Researcher: An arginine stands out at this site, meeting the binder through both its backbone and its charged side chain. It belongs to the target, a nuclear transport factor 2 family protein from Pseudomonadota.

Target sequence: MNEKPSTALNEALRSQISVADEQRVVALISGDRTALEGILSDELVYVHSSGREETKELYINRILEGMYDYRSFVTTRRELRVQGDLVLDNGDADIDIVVNGTMREIASRFLMVWRNEEGNWRLFRFHGVSIARETTSQ

Starting minibinder, 69 residues: GKSRKEIVAEGKVKRYRAVLEIVLAKLKRNPGSLVLAARAMELLEMLAENIRTAKREKRKRKAREAAER

Modelled complex:
């Protein structure tokens, strides 16, 4: 269901964002510094469900030093809206992460903002809140 | 439609395959690394678990769809 009219290139753009997000999640799980530095904007602001706010350098360092050990990040719903050189990416995700040695299974409702930086889509903003995990459906 | 369990397991399969490729590339450059070898083994185990889960959930969905016909 489309909420707004889109350009004729919208499907290609959706594919580009999907690829960038796949690269981001792989970088998170692998803890690869070069991959993380390449997919995150230098101007990243990452806001966790707790309200804690981190810049790019702090966020990467917490992953590399093991404070954040991402086990999985699976997007289960995604809606994209293009605004100039930004893409607003609203969705839901299931996140399994070990934080300071404690396993967390988070149902997240997020806004991601992707920015085109000289031809490369980089994560410019992340804001997530925890939501109630869906029980068995049918 | 696909259950949340099926979607999550399929996502994990895709992601763990990609991470495994990175770890194997690192291991090729440092072939004596027990740390990288152990990481690869862990990734293979997680991959297998999620492949099994995805297949089980698909069978459940197909059975449900057949019963609805």
């Amino acid at each position: 269901m489309n909420e707004k009219p889109s350009t004729a290139l919208n499907e290609a753009l959706r594919s580009q964002i999907s690829v960038a997000d796949e690269q981001r999640v792989v970088a998170l799980i692998s803890g690869d510094r070069t991959a993380l530095e390449g997919i995150l904007s230098d101007e990243l602001v990452y806001v966790h469900s707790s309200g804690r706010e981190e810049t790019k350098e702090l966020y990467i360092n917490r992953i590399l030093e093991g404070m954040y050990d991402y086990r999985s990040f699976v997007t289960t719903r995604r809606e994209l809206r293009v605004q100039g050189d930004l893409v607003l990416d609203n969705g839901d995700a299931d996140i399994d992460i070990v934080v300071n040695g404690t396993m967390r299974e988070i149902a997240s409702r997020f806004l991601m903002v992707w920015r085109n930086e000289e031809g490369n889509w980089r994560l410019f903003r992340f804001h997530g809140v925890s939501i109630a995990r869906e029980t068995t459906s049918q | 439609g696909k259950s949340r369990k099926e979607i999550v397991a399929e996502g994990k399969v895709k992601r763990y395959r990609a991470v495994l490729e990175i770890v194997l590339a690192k291991l090729k450059r440092n072939p004596g690394s027990l740390v990288l070898a152990a990481r690869a083994m862990e990734l293979l185990e997680m991959l297998a678990e999620n492949i099994r889960t995805a297949k089980r959930e698909k069978r459940k969905r197909k059975a449900r769809e057949a019963a609805e016909r």

Modeller: The structures and outcomes here are all computed predictions, plausible but never measured. The binder's first helix lies across a target helix and its neighbouring strands, while the second approaches that arginine, R71. Each step modifies the best design so far, the incumbent.

Researcher: What happens to affinity with V8Q+Y16E+V19Q? In the first helix, V8 rests on target V74 and D94, Y16 hydrogen-bonds to target R71's backbone, and V19 sits against target V26, I29 and S30.

Modeller: Predicted affinity falls, and no reliable pose emerges. Polar glutamine may suit V19's largely nonpolar patch poorly, but any of the substitutions could be responsible.

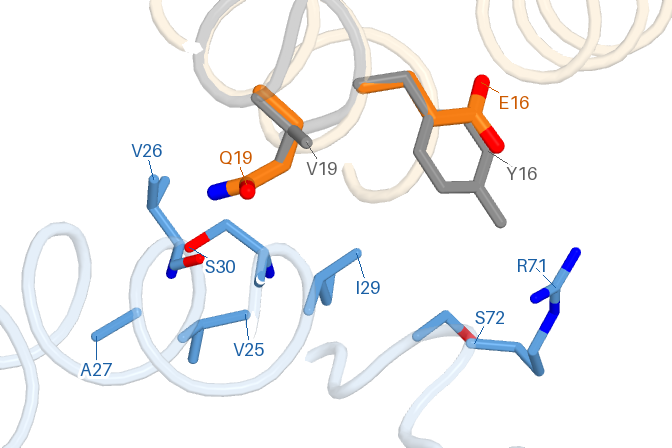
V19Q and Y16E are overlaid on the earlier pose, old side chains gray and new ones orange, with target V26, I29, S30 and R71 in blue. Each close-up shows one of several predicted models, with close polar atoms joined by dashes; the text goes by what most predictions agree on, which may be fewer bonds.

Researcher: How would K12T+R39E fare? Binder K12 touches target S72 and forms a salt bridge with D96. In the second helix, R39 hydrogen-bonds to target I29's backbone, close to R71.

Modeller: Likely worse than the incumbent, with the binding arrangement uncertain. Threonine cannot keep the salt bridge, and glutamate cannot donate that hydrogen bond, so either loss may matter.

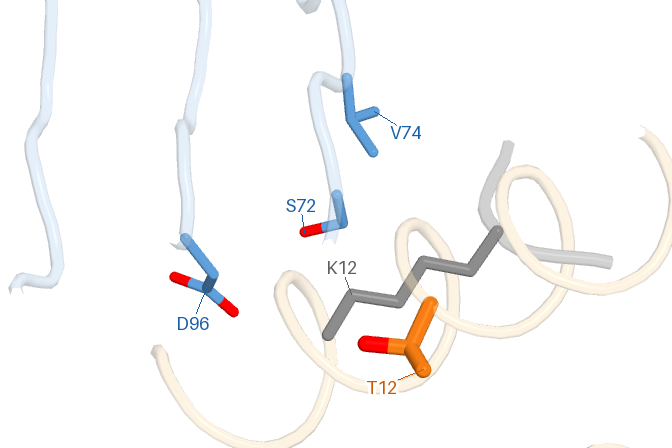
K12T is shown beside target S72, V74 and D96.

Researcher: Early in the first helix, R4 forms a salt bridge with target D94. Would R4N be an upgrade?

Modeller: No, a predicted downgrade, without a dependable pose. Asparagine is neutral and perhaps too short to replace that contact.

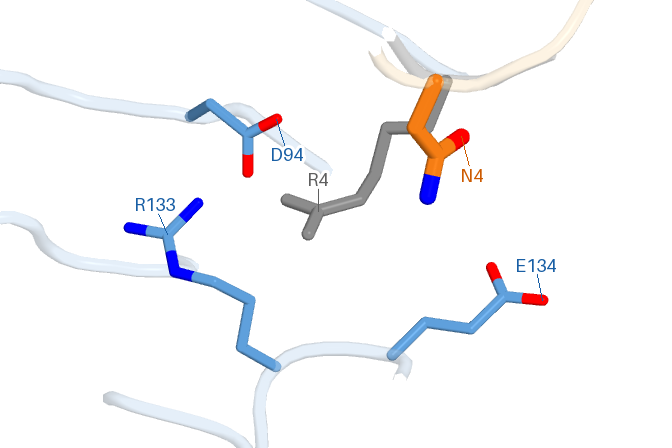
R4N is overlaid on the earlier pose near target D94 and R133.

Researcher: How would V8T+A18D change the interaction? Binder V8 lies on target V74 and D94, and binder A18 on target V26.

Modeller: It is expected to weaken it, and the new contacts are unresolved. Both substitutions bring polar groups beside valines, which may cost them water without offering a partner.

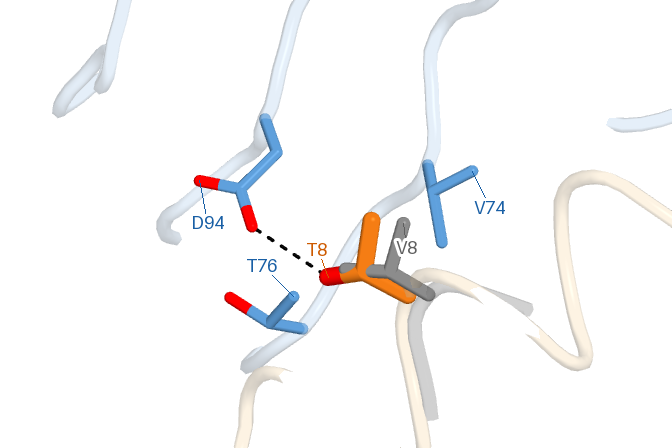
V8T is shown with target V74, T76 and D94.

Researcher: Does R39Q alone improve recognition? Binder R39 bonds to target I29's backbone, but sits near the like charge of target R71.

Modeller: No, predicted recognition worsens, and the pose is uncertain. Any relief from repulsion apparently fails to make up for losing arginine in this design.

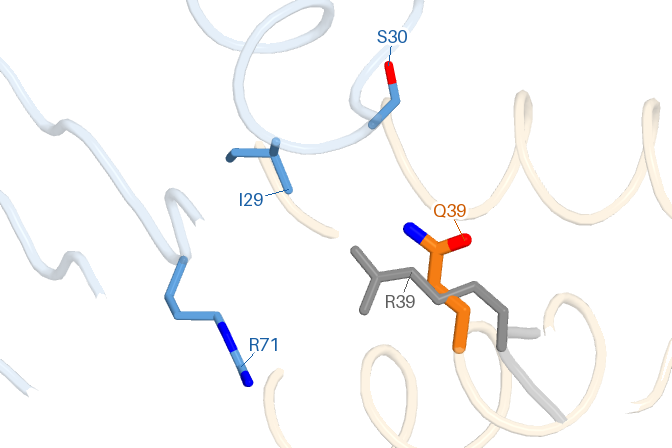
R39Q is shown near target I29, S30 and R71.

Researcher: Is I22P favourable? This first-helix isoleucine leans on target S30.

Modeller: No, it is computed to be unfavourable, with no settled pose. Proline removes a backbone hydrogen-bond donor and may distort the helix here, besides giving up isoleucine's packing.

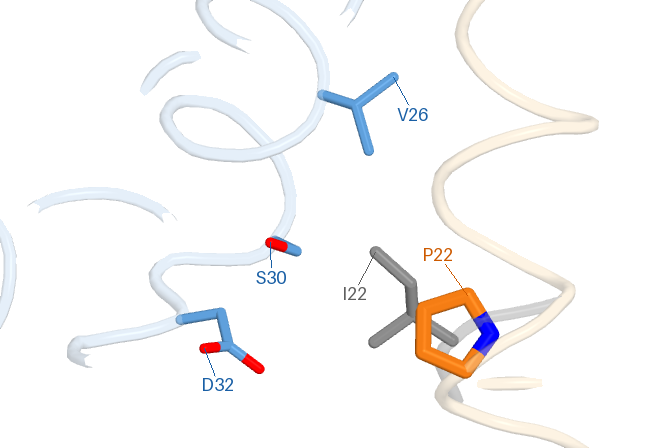
I22P is overlaid on the earlier pose beside target V26, S30 and D32.

Researcher: What happens to affinity when V19F enlarges the side chain facing target V26, I29 and S30?

Modeller: Modelled affinity falls. There is no trustworthy pose to inspect, but the ring may be too bulky, suggesting that being hydrophobic is not enough.

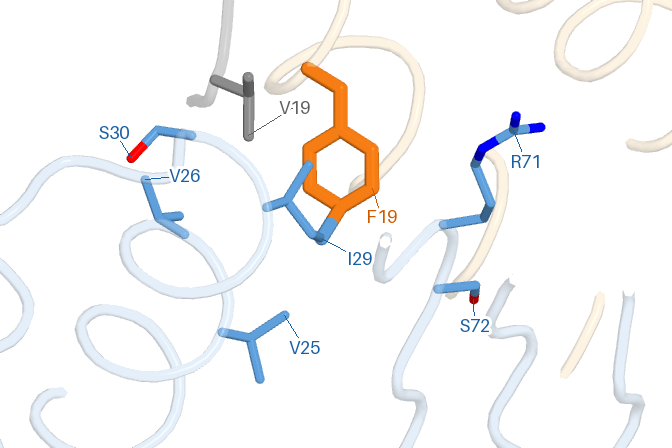
V19F is shown against target V26, I29 and S30.

Researcher: How would the binder fare with K12Y+A18E? Its K12 contacts target S72 and D96, and its A18 touches target V26.

Modeller: Likely worse, so the starting design remains the incumbent. The pose is unclear, though a lost salt bridge and a charge beside valine are both plausible costs.

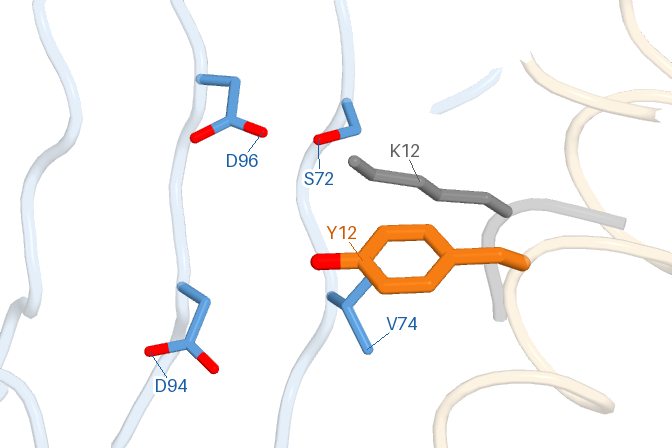
K12Y is shown with target S72, V74, D94 and D96.

Researcher: Would R15N+R39Q be an upgrade? Midway along the first helix, R15 lies against target E22 and V25, while binder R39 bonds to target I29's backbone.

Modeller: Yes, a large predicted upgrade, and this becomes the incumbent. Binder N15 nestles against target I29 and hydrogen-bonds to F73's backbone, while binder Q39 has no lasting contact. Since R39Q alone is worse, R15N probably drives the gain. Its short amide seems well placed to meet the target's strand.

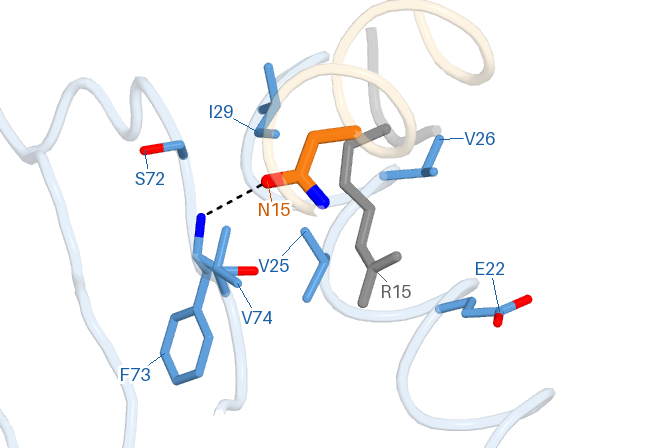
R15N is shown among target E22, V25, I29 and F73.

Researcher: How would E42N change the interaction? In this incumbent, second-helix E42 only grazes target R71.

Modeller: It likely wouldn't change it, and the incumbent stays. Binder N42 makes no persistent contact, but there was apparently little to lose.

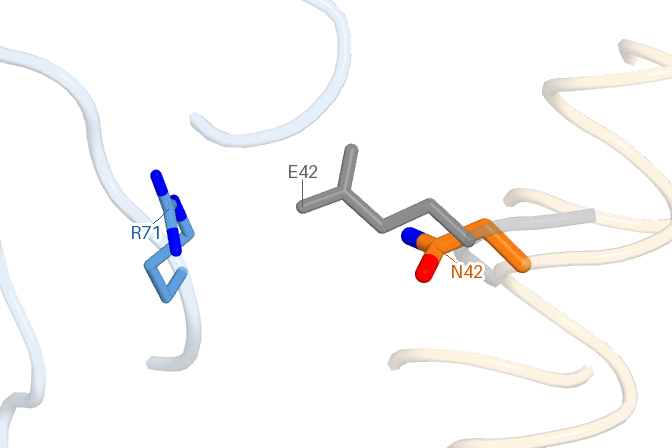
E42N is shown near target R71.

Researcher: Does R4H+Y16I+M46Q improve recognition? Binder R4 pairs with target D94 but presses against positively charged R133. Binder Y16 touches target S72 and bonds to R71's backbone, and binder M46 has no regular partner.

Modeller: Yes, predicted recognition improves, and all three substitutions are carried forward. Binder H4 hydrogen-bonds to target D94 and R133, also resting against the latter. Binder I16 loses the tyrosine's contacts, and binder Q46 just brushes target R71. Histidine may ease repulsion while retaining a polar link, though its contribution is not isolated.

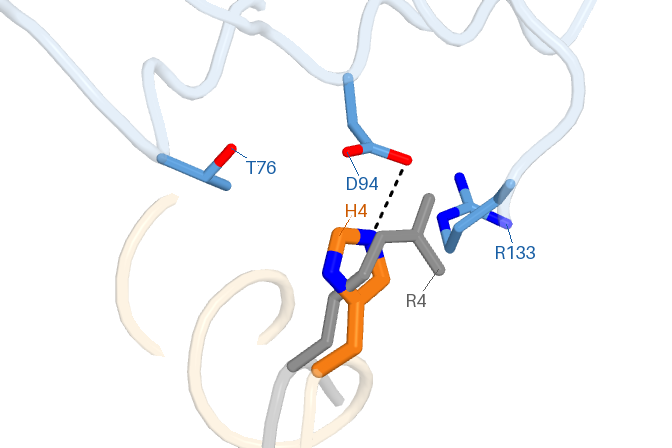
R4H is shown with target T76, D94 and R133.

Researcher: Is H4V+I7L+N15L favourable? Binder H4 bonds to target D94 and R133, binder I7 skims target V74 and T76, and binder N15 meets target I29 and F73.

Modeller: No, it is predicted to be strongly unfavourable, leaving no credible pose. Valine and leucine side chains cannot make the hydrogen bonds at positions 4 and 15, which may explain the loss.

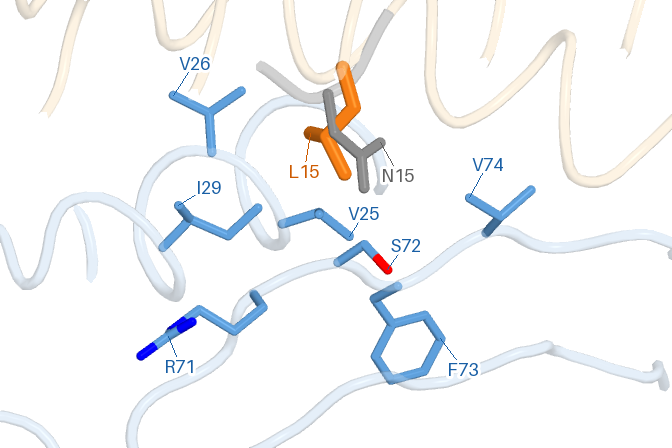
N15L is shown near target V25, I29 and F73.

Researcher: What happens to affinity with K12T+K14Y+V19Y? Binder K12 engages target S72 and D96, binder K14 has no stable contact, and binder V19 covers target V26, I29 and S30.

Modeller: Computed affinity falls sharply, and the binder's placement is uncertain. A broken salt bridge and crowding at position 19 would both fit earlier steps.

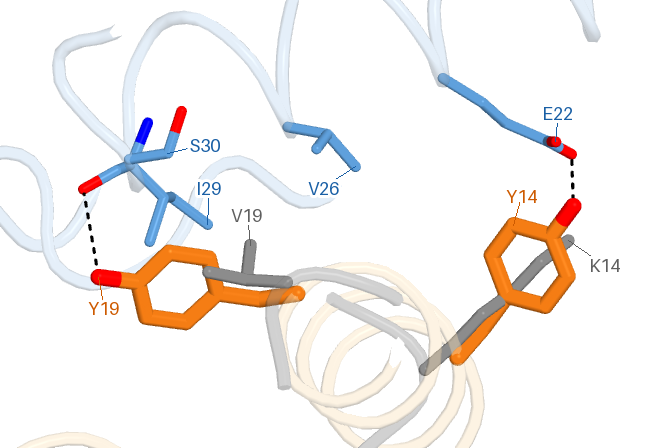
V19Y and K14Y are shown with target E22, V26, I29 and S30.

Researcher: How would E21P fare? E21 sits in the binder's first helix without consistently touching the target.

Modeller: Likely better than the incumbent, which it replaces. P21 has no consistent contact either, but binder K14 gains a salt bridge with target E22. Proline might adjust the helix's shape, although the contacts do not establish how.

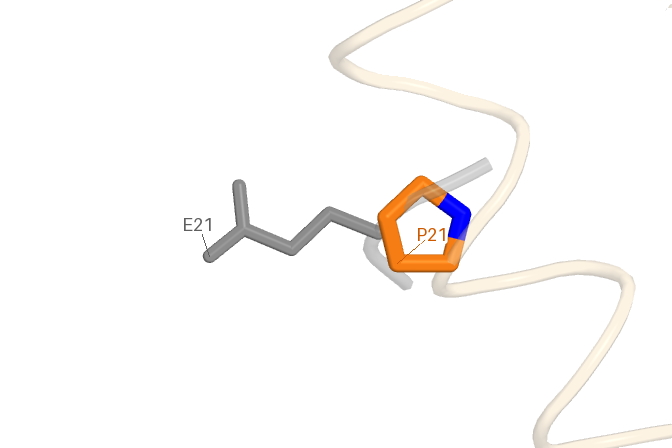
E21P is shown with no target residue close enough to draw.

Researcher: Would V19M+K60N be an upgrade? Binder V19 still meets target V26, I29 and S30, while second-helix K60 has no regular target partner.

Modeller: No, a large predicted downgrade. Binder M19 touches the same residues and N60 stays unengaged, so the contacts alone don't explain it. A poorer fit for the longer methionine is plausible, but K60N cannot be excluded.

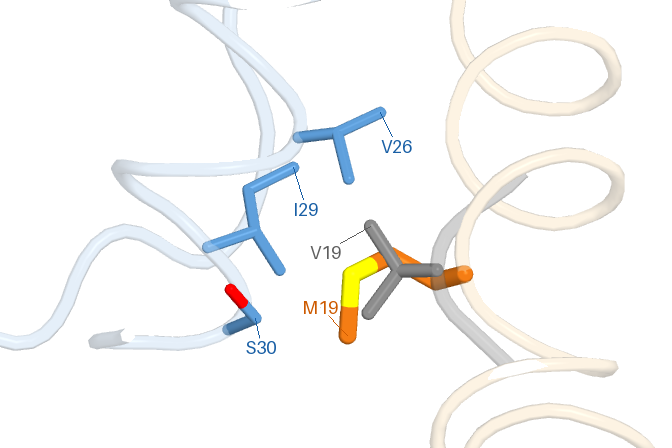
V19M is shown against target V26, I29 and S30.

Researcher: How would K5E+N15D change the interaction? Binder K5 has no sustained contact, while binder N15 touches target I29 and bonds to F73's backbone.

Modeller: It is expected to weaken it greatly. Binder D15 still touches target I29 but loses the backbone bond, and binder E5 remains unengaged. Aspartate resembles asparagine in size but lacks its donor group, which suggests the amide matters, though K5E may contribute.

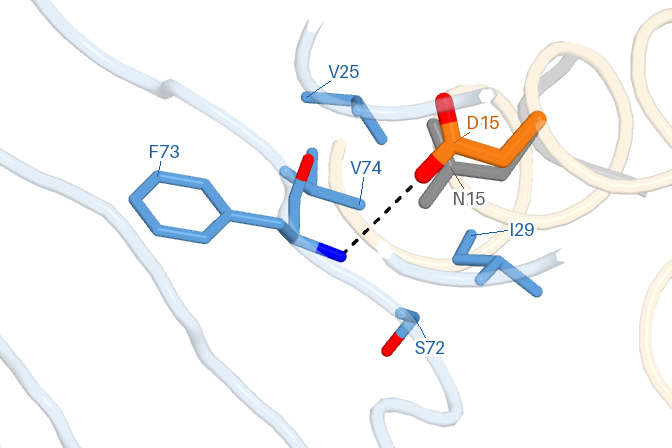
N15D is shown with target I29, S72 and F73.

Researcher: Which design comes out best overall?

Modeller: The one carrying R4H+R15N+Y16I+E21P+R39Q+M46Q. It is predicted to bind far better than the start, with a confidently modelled interface.

Final sequence: GKSHKEIVAEGKVKNIRAVLPIVLAKLKRNPGSLVLAAQAMELLEQLAENIRTAKREKRKRKAREAAER

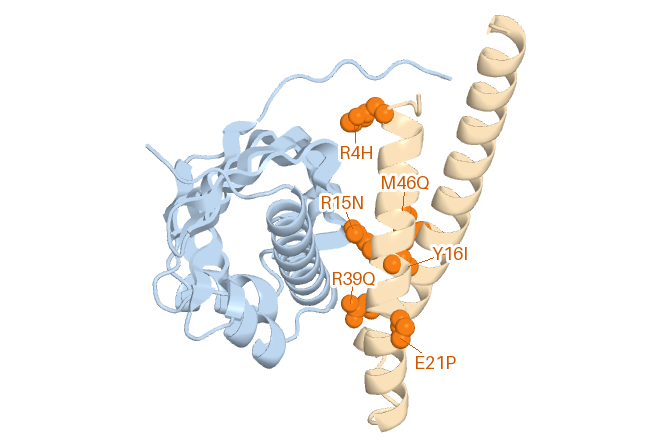
The whole final complex shows the target in pale blue and the binder in pale orange, with side chains that differ from the start as orange spheres.

Researcher: What does this target want from a binder?

Modeller: The predictions favor a first helix with polar partners for the target's strands and compact packing against its helix. That means asparagine at binder position 15 for target F73's backbone, valine at 19 for target V26, I29 and S30, and histidine at 4 for target D94 and R133. Lysines at 12 and 14 pair with target D96 and E22, respectively.

In the final model, binder Q39 also bonds to target I29's backbone, and binder E42 forms a salt bridge with target R71, although replacing E42 makes little difference in an earlier incumbent.

The predictions argue against larger residues at binder position 19, asparagine at 4 and proline at 22, even though proline helps at 21. Less certainly, since these come only in combinations, they also disfavor leucine or aspartate at 15, acids at 18 and giving up lysine at 12.